Exploring a Minibinder for a Phage Head-Tail Adapter Protein

The target is a phage head-tail adapter protein from Lactococcus raffinolactis: MATFFVERYAEVGLNRLKEPIYQWQRDSDPVNGWFDMLTGDEASSTNSFIAESSHIFVTEDVTLDISSQCRLYNNKSGLTFEITYVDNPVELDHHLEIYCKRVV

The starting design is a 90-residue minibinder: GRFVLPERILSNEEIAEEVREIFRAYREGEIESKLEFYMAFRQLFKRNGKMKLFRAFKRRLFRKLKEKGVKDPRHAFSEEEIDEILRVLQ

A model of the two together, with the target as the first chain:
């Protein structure tokens, strides 16, 4: 089991010229799930977003408001992962598959 | 996730036997959660280098669940339905 926090790129205020300031904002509630490396067979997927991903995060929290505009932060490792694709297999609401790659 | 040593690669027939065991283990409560049940299949196929087959297996499994209108597969599948899903390995 692994724990991540969702981060969202959001307006947090204005500068002196009244222009928006954007920052990554971290959700306060953690998301638990399974974190695993993708294999070469998965990297040969016809979905180009999956093909560029290095990891998958799998969670039962199907109500999670998450998309490729978000990223994942692991507070134990300090690592951040860019989300490339979010899948709800056959739209069953059994779990979410969150494909990601490490932010360099 | 610790260092993992290589294990013997299973044939498709042996994988099918392990899939049936995972269904049984979940049905009988040895596997407690539906996510653990799903991840058991993923790890089985991954360690045997069969992730293309896993994608096909996953598609069949979840389409069957959707057709039946259930989210929790614990008691959802007959032996005949498991056989149908396992045709991906043939």
């Amino acid at each position: 089991m692994a724990t991540f926090f969702v981060e969202r790129y959001a307006e947090v205020g204005l500068n002196r010229l009244k222009e928006p300031i954007y920052q990554w904002q971290r959700d306060s509630d953690p998301v638990n799930g399974w974190f695993d490396m993708l294999t070469g067979d998965e990297a040969s997927s016809t979905n180009s977003f999956i093909a560029e991903s290095s990891h998958i995060f799998v969670t039962e929290d199907v109500t999670l408001d998450i998309s490729s505009q978000c990223r994942l932060y692991n507070n134990k490792s300090g690592l951040t992962f860019e989300i490339t694709y979010v899948d709800n297999p056959v739209e069953l609401d059994h779990h979410l598959e969150i494909y990601c790659k490490r932010v360099v | 996730g610790r260092f993992v040593l290589p294990e013997r690669i299973l044939s498709n027939e042996e994988i099918a036997e392990e899939v049936r065991e995972i269904f049984r283990a979940y049905r009988e409560g040895e596997i407690e959660s539906k996510l653990e049940f799903y991840m058991a299949f993923r790890q089985l196929f991954k360690r045997n280098g069969k992730m293309k087959l896993f994608r096909a297996f996953k598609r069949r499994l979840f389409r069957k669940l959707k057709e039946k209108g259930v989210k929790d597969p614990r008691h959802a599948f007959s032996e005949e339905e498991i056989d149908e899903i396992l045709r991906v390995l043939q």

The site combines strand residues of the target (Trp34, Asp36, Val58, Glu97), a helical stretch carrying Asp41 and Glu42, and a loop from Pro89 to His95. The binder meets it with its second and third helices. All structures here are models, so every effect on binding should be read as a prediction, not a measurement. Each mutant is compared with the parent sequence, meaning the best design up to that point.

1. What happens when Y38F removes a hydroxyl from the binder's second helix? The substitution is predicted to stabilize the complex. Tyr38 rests against target His95 and hydrogen-bonds to Glu97, while phenylalanine keeps only the His95 contact. Binder Gln43 also gains a hydrogen bond to target Asp36. The hydroxyl seems dispensable, perhaps because its bond does not repay the cost of shedding water. Y38F enters the parent sequence.

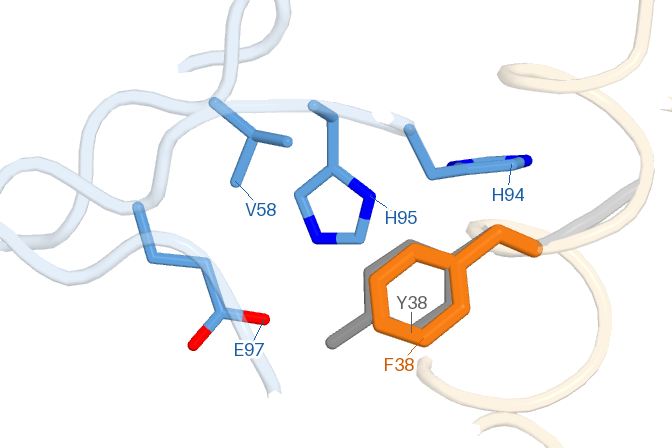
Y38F beside target Val58, His94, His95 and Glu97, with the old side chain gray, the new one orange and target residues blue. Each close-up shows one of several predicted models, with close polar atoms joined by dashes; the text goes by what most predictions agree on, which may be fewer bonds.

2. Does reversing a charge in the first helix, with E28R, matter? The predicted effect is neutral. Neither glutamate nor arginine has a lasting contact with the target from here, and the parent sequence is kept.

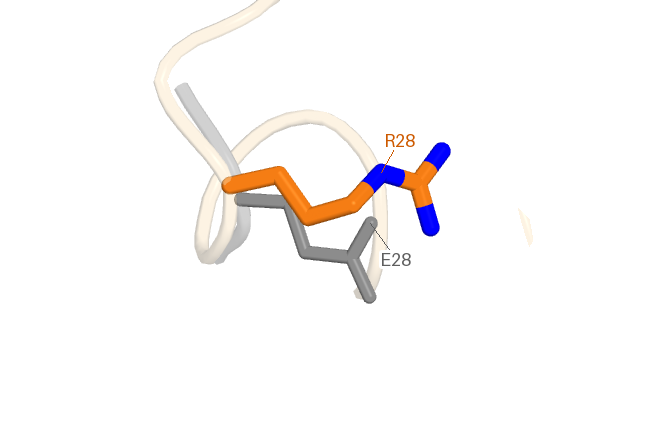
E28R, with no target residue near enough to show.

3. How does K46R, an exchange of positive side chains in the second helix, fare? This mutant is predicted to bind more weakly. Like lysine, arginine forms a salt bridge with target Asp36, hydrogen-bonds to the Met37 backbone and touches Thr39, but it no longer packs against Asp36. Binder Met51 shifts from target Thr39 toward Asp41, and binder Lys34 loses contact with Glu60. The broader arginine tip may fit less well, so Lys46 stays.

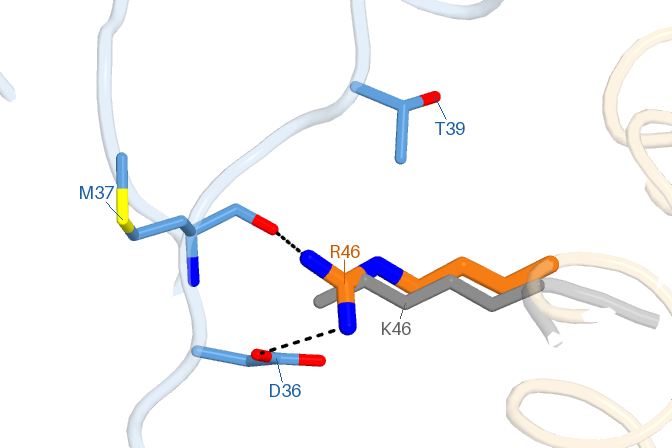
K46R with target Asp36, Met37 and Thr39.

4. What does M51H do in the third helix? It is predicted to destabilize the complex. Binder Met51 lies against target Thr39 and Glu42, whereas histidine reaches only Glu42. A flexible, nonpolar chain probably follows this surface better than a polar ring, and methionine is retained.

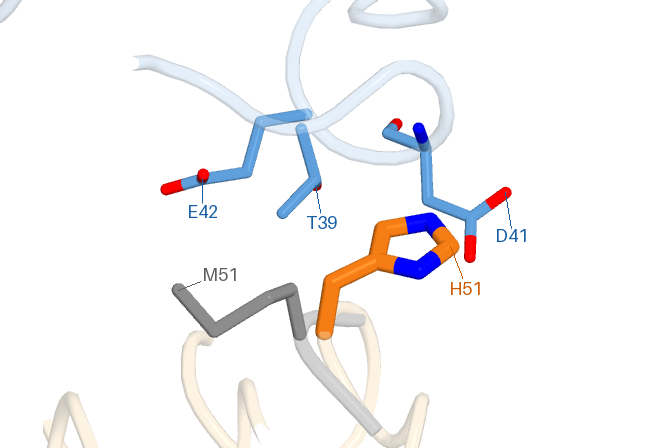
M51H with target Thr39, Asp41 and Glu42.

5. One turn along that helix, what comes of R55L? The predicted effect is positive. In the parent sequence, Arg55 only grazes target Glu42 and Ser45, while leucine settles against Glu42. Elsewhere, binder Lys34 gains a hydrogen bond to the target's His94 backbone, though binder Lys46 loses its bond to Met37. Even an acidic residue has carbon atoms to pack against, and leucine may use them better than a loosely placed arginine does. R55L is carried forward.

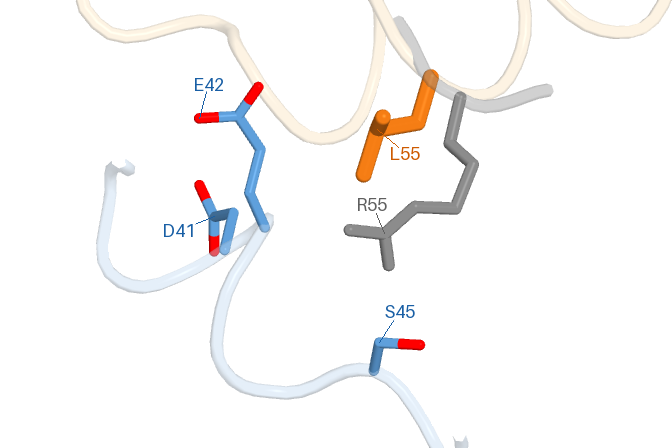
R55L with target Asp41, Glu42 and Ser45.

6. What if V19T in the first helix is combined with F38M in the second? The mutant is predicted to bind more tightly. Binder position 19 makes no persistent target contact in either form, and Met38 merely brushes target His94 and His95, where phenylalanine sat against His95. Binder Lys71 gains contact with target Leu92 as binder Lys58 leaves Pro89. These contacts do not explain the gain, and neither substitution can be credited alone. Both join the parent sequence.

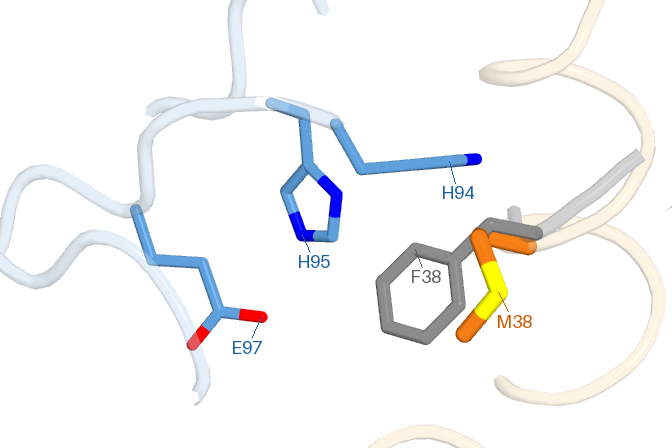
F38M with target His94, His95 and Glu97.

7. How does the complex respond to K46I together with the loop substitution P73I? The predicted effect is strongly negative. Ile46 still touches target Thr39 but cannot form the salt bridge to Asp36. Binder position 73 only skims target His94 with either side chain, and binder Lys71 loses Leu92. The missing charge is the likeliest cause, although replacing proline could also disturb the loop. Neither is kept.

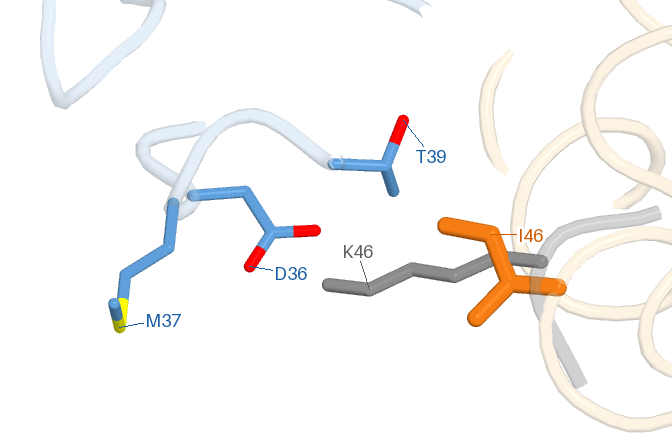
K46I with target Asp36, Met37 and Thr39.

8. Does H75N, in the same binder loop, make a difference? Predicted binding is essentially unchanged. Neither side chain engages the target in a sustained way, and His75 remains.

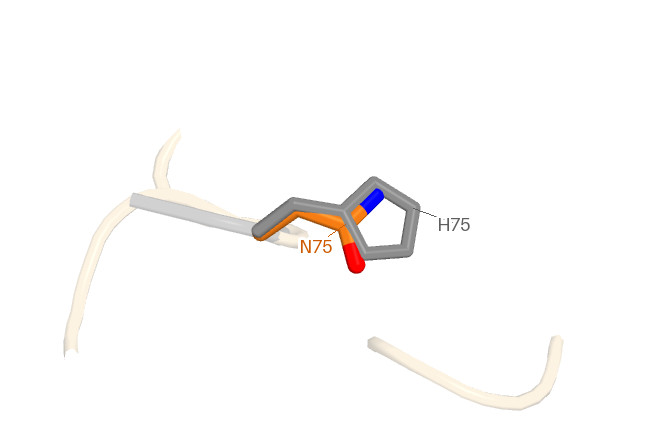
H75N, with no target residue within drawing range.

9. What follows from R42H in the second helix? The mutant is predicted to bind much more weakly. Binder Arg42 forms salt bridges with target Asp36 and Glu42 and hydrogen-bonds to the Met37 backbone. Histidine, shorter and mostly uncharged, makes only glancing contact with Asp36, Glu42 and Ile56. This acidic patch appears to need reach and positive charge, so the arginine stays.

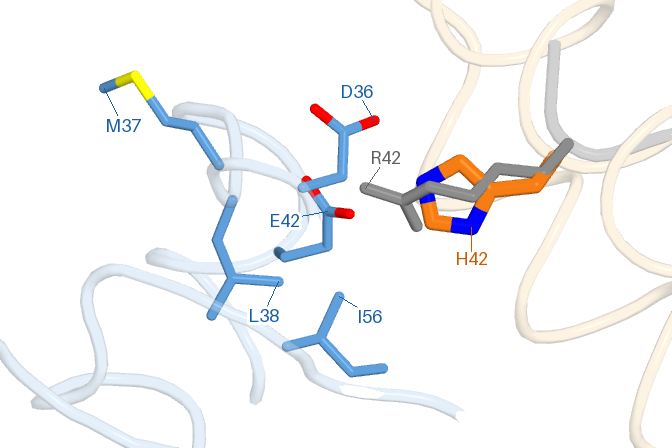
R42H with target Asp36, Met37, Leu38, Glu42 and Ile56.

10. What about the adjacent substitutions F37T and M38F? Together they are predicted to stabilize the complex. Binder position 37 has no regular target contact before or after, while the restored Phe38 lies against target His95 again. Binder Lys34 gains a salt bridge to target Glu60, and binder Leu35 gains a backbone hydrogen bond to Glu60 and contact with His95. The helix may seat better, but the contributions of the two substitutions cannot be separated. This mutant becomes the parent sequence.

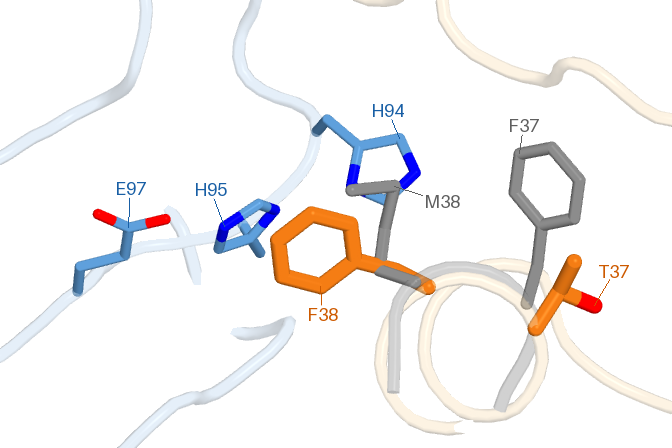
M38F and F37T with target His94, His95 and Glu97.

11. How does E28R behave in this new background? Its predicted effect is again negligible. Binder position 28 still has no stable partner on the target, and Glu28 is left in place.

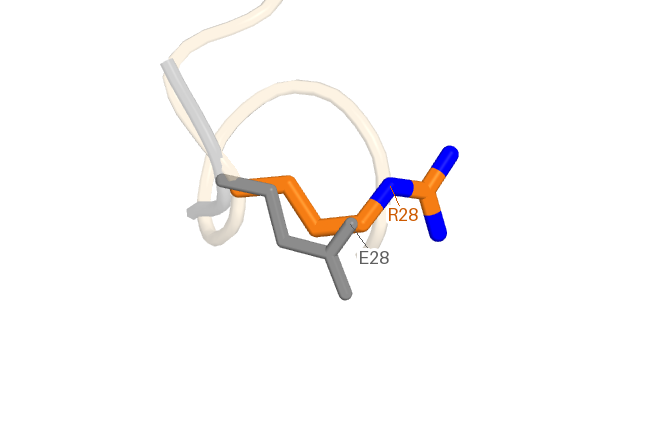
E28R, with no target residue close enough to appear.

12. What results when K46I is paired with K66N in the third helix? The pair is predicted to destabilize the complex greatly. Ile46 keeps target Thr39 but forfeits the Asp36 salt bridge and the Met37 backbone bond. Asn66 touches target Val90 and Leu92, yet lacks the hydrogen bond that lysine makes to the Val90 backbone. Both mutants containing K46I fare badly, which points toward Lys46, though K66N may share the blame. The parent sequence stands.

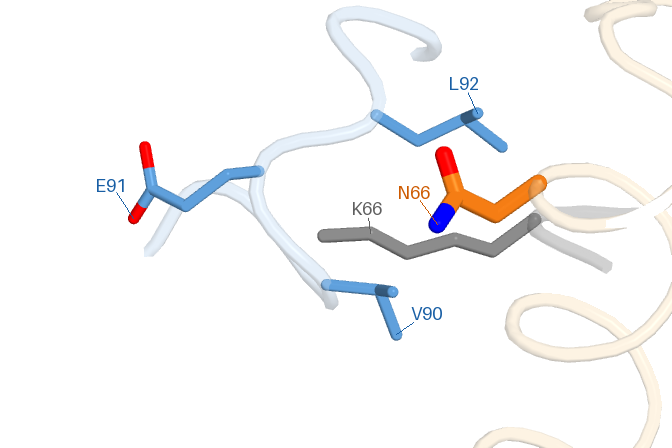
K66N with target Val90, Glu91 and Leu92.

13. Do E21R in the first helix and R47I in the second shift the balance? The mutant is predicted to bind about as tightly as the parent sequence. Neither position holds a target contact, before or after. Binder Lys46 loses its bond to the target's Met37 backbone and binder Met51 picks up Asp41, with no apparent net effect. The pair is not adopted.

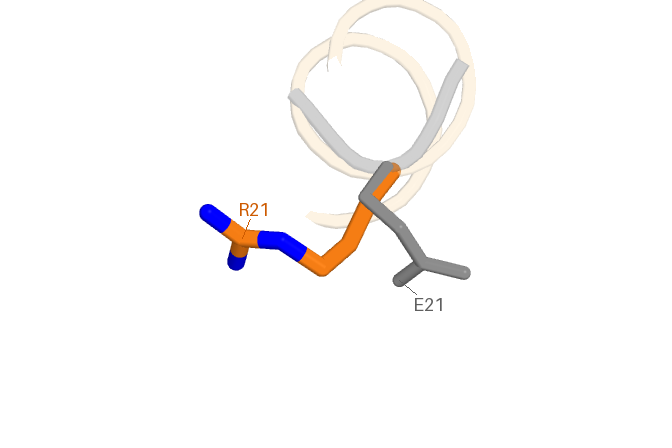
E21R, with no target residue nearby to draw.

14. What does the extra bulk of A40L do to the complex? Little changes in the prediction. Although binder position 40 lies on the second helix, neither alanine nor leucine rests on the target, so Ala40 is kept.

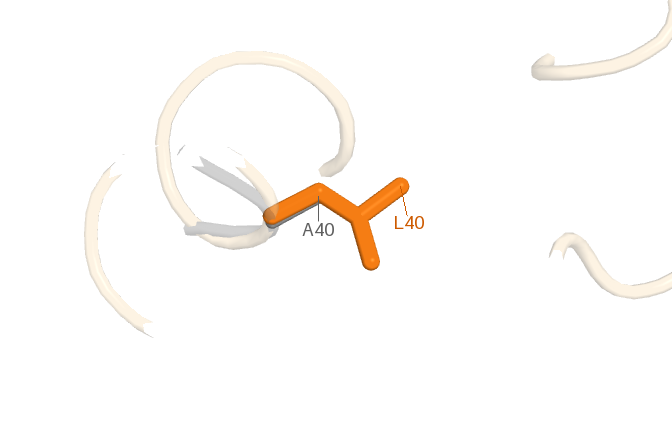
A40L, with no target residue close enough for display.

15. And R2K, near the binder's amino terminus, combined with R47I? The predicted effect is neutral. Old and new side chains alike lack steady target contacts, and binder Lys46 and Met51 shift as they did in mutant 13. The parent sequence is unchanged.

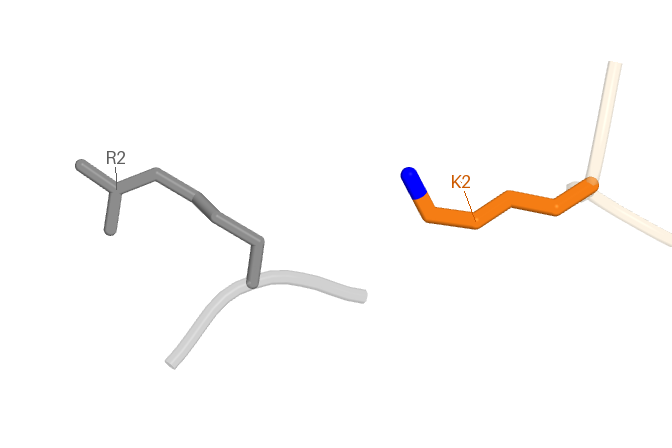
R2K, with the old binder overlaid on the new pose and no target residue near enough to show.

16. How does the interface take L35F in the second helix? This substitution is predicted to destabilize the complex. Binder Leu35 nestles among target Trp34, Val58, Thr59, Glu60 and His95. Phenylalanine reaches target Met1 but loses Trp34 and the backbone hydrogen bond to Glu60. Binder Lys34 and Lys46 also lose their bonds to the target backbone. The larger ring plausibly nudges the helix out of place, and leucine stays.

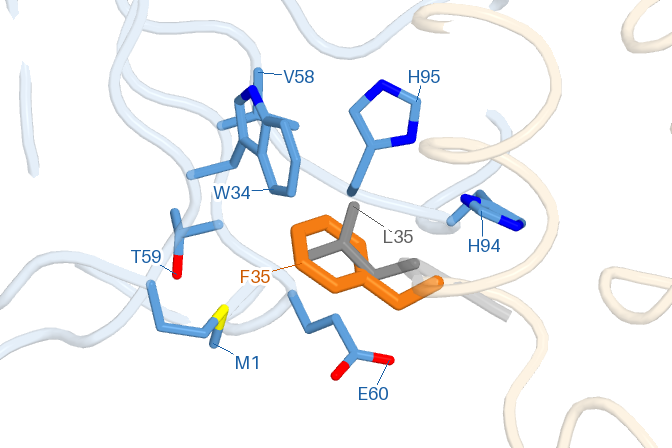
L35F with target Met1, Trp34, Val58, Thr59, Glu60, His94 and His95.

17. What is the effect of R42N with K66E? The mutant is predicted to bind far more weakly. Asn42 keeps none of the arginine's links to target Asp36, Glu42 and Met37. Glu66 still touches target Val90 but cannot donate a hydrogen bond to its backbone, and it adds negative charge near an acidic loop. Binder Leu35 also loses its hold on target Val58, Thr59 and Glu60. Given R42H, losing arginine could account for much of this, but K66E is not tested alone. Both are discarded.

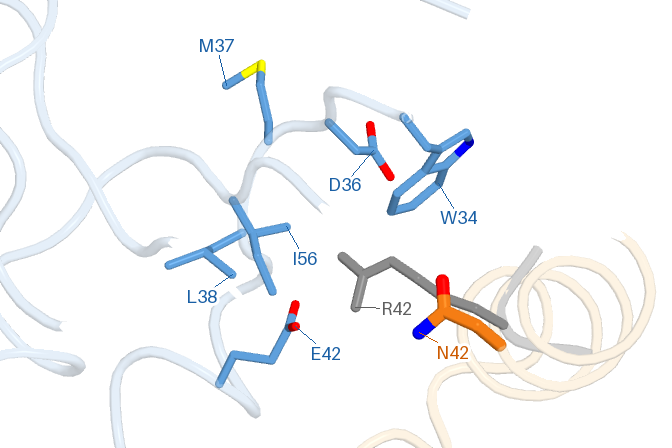
R42N with target Trp34, Asp36, Met37, Leu38, Glu42 and Ile56.

18. How do E36V in the second helix and M51R in the third work out? The predicted effect is sharply negative. Binder position 36 hardly meets target Trp34 in either form. Arg51 gains a salt bridge to target Glu42 and a backbone hydrogen bond to Asp41, but gives up Thr39, while binder Leu35 comes away from Val58, Thr59 and Glu60. The new polar contacts may come at the expense of overall fit, though either substitution could be responsible. Neither is retained.

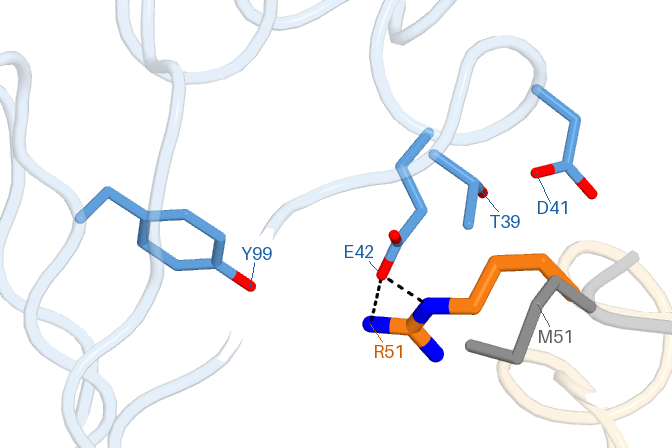
M51R with target Thr39, Asp41, Glu42 and Tyr99.

The best design overall is mutant 10, which differs from the start by V19T, F37T, Y38F and R55L. Its modeled interface is confident, and it is predicted to bind much more tightly than the starting design.

Its sequence is: GRFVLPERILSNEEIAEETREIFRAYREGEIESKLETFMAFRQLFKRNGKMKLFLAFKRRLFRKLKEKGVKDPRHAFSEEEIDEILRVLQ

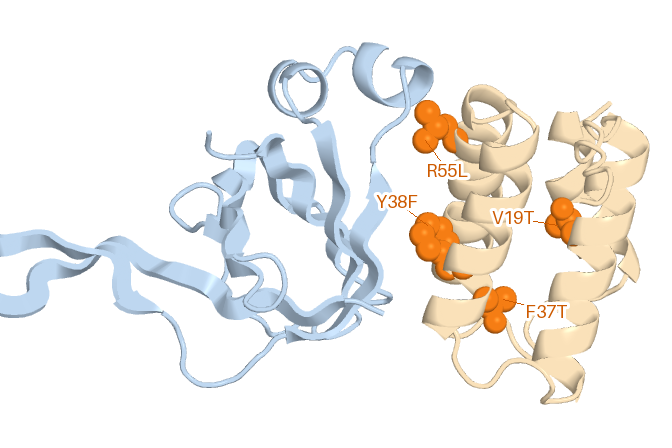
The final complex, with the target pale blue, the binder pale orange and side chains that differ from the start shown as orange spheres.

For this target, the predictions favor positive charge placed precisely against the acidic patch: arginine at binder position 42, spanning target Asp36 and Glu42, and lysine at 46, paired with Asp36. Around these they favor nonpolar side chains, namely leucine at 35 by target Trp34 and Val58, methionine at 51 by Thr39, and leucine at 55 on Glu42. At binder position 38, phenylalanine against target His95 is preferred to tyrosine, and methionine also appears in an improved mutant. The threonines at 19 and 37 accompany predicted gains that no direct contact explains.

The final model also has binder Met39 on target Trp34 and Val58, and binder Phe62, Leu65 and Lys66 along the target loop around Val90 and Leu92. Binder Lys34 and Lys58 pair with target Glu60 and Glu97. None of these is varied on its own, so their importance is inferred from the structure.

The predictions argue against short, uncharged side chains at binder position 42, replacing Lys46 even with arginine, enlarging Leu35 to phenylalanine, and the polar replacements tried at 51. They give no reason to add a salt bridge at the cost of existing packing.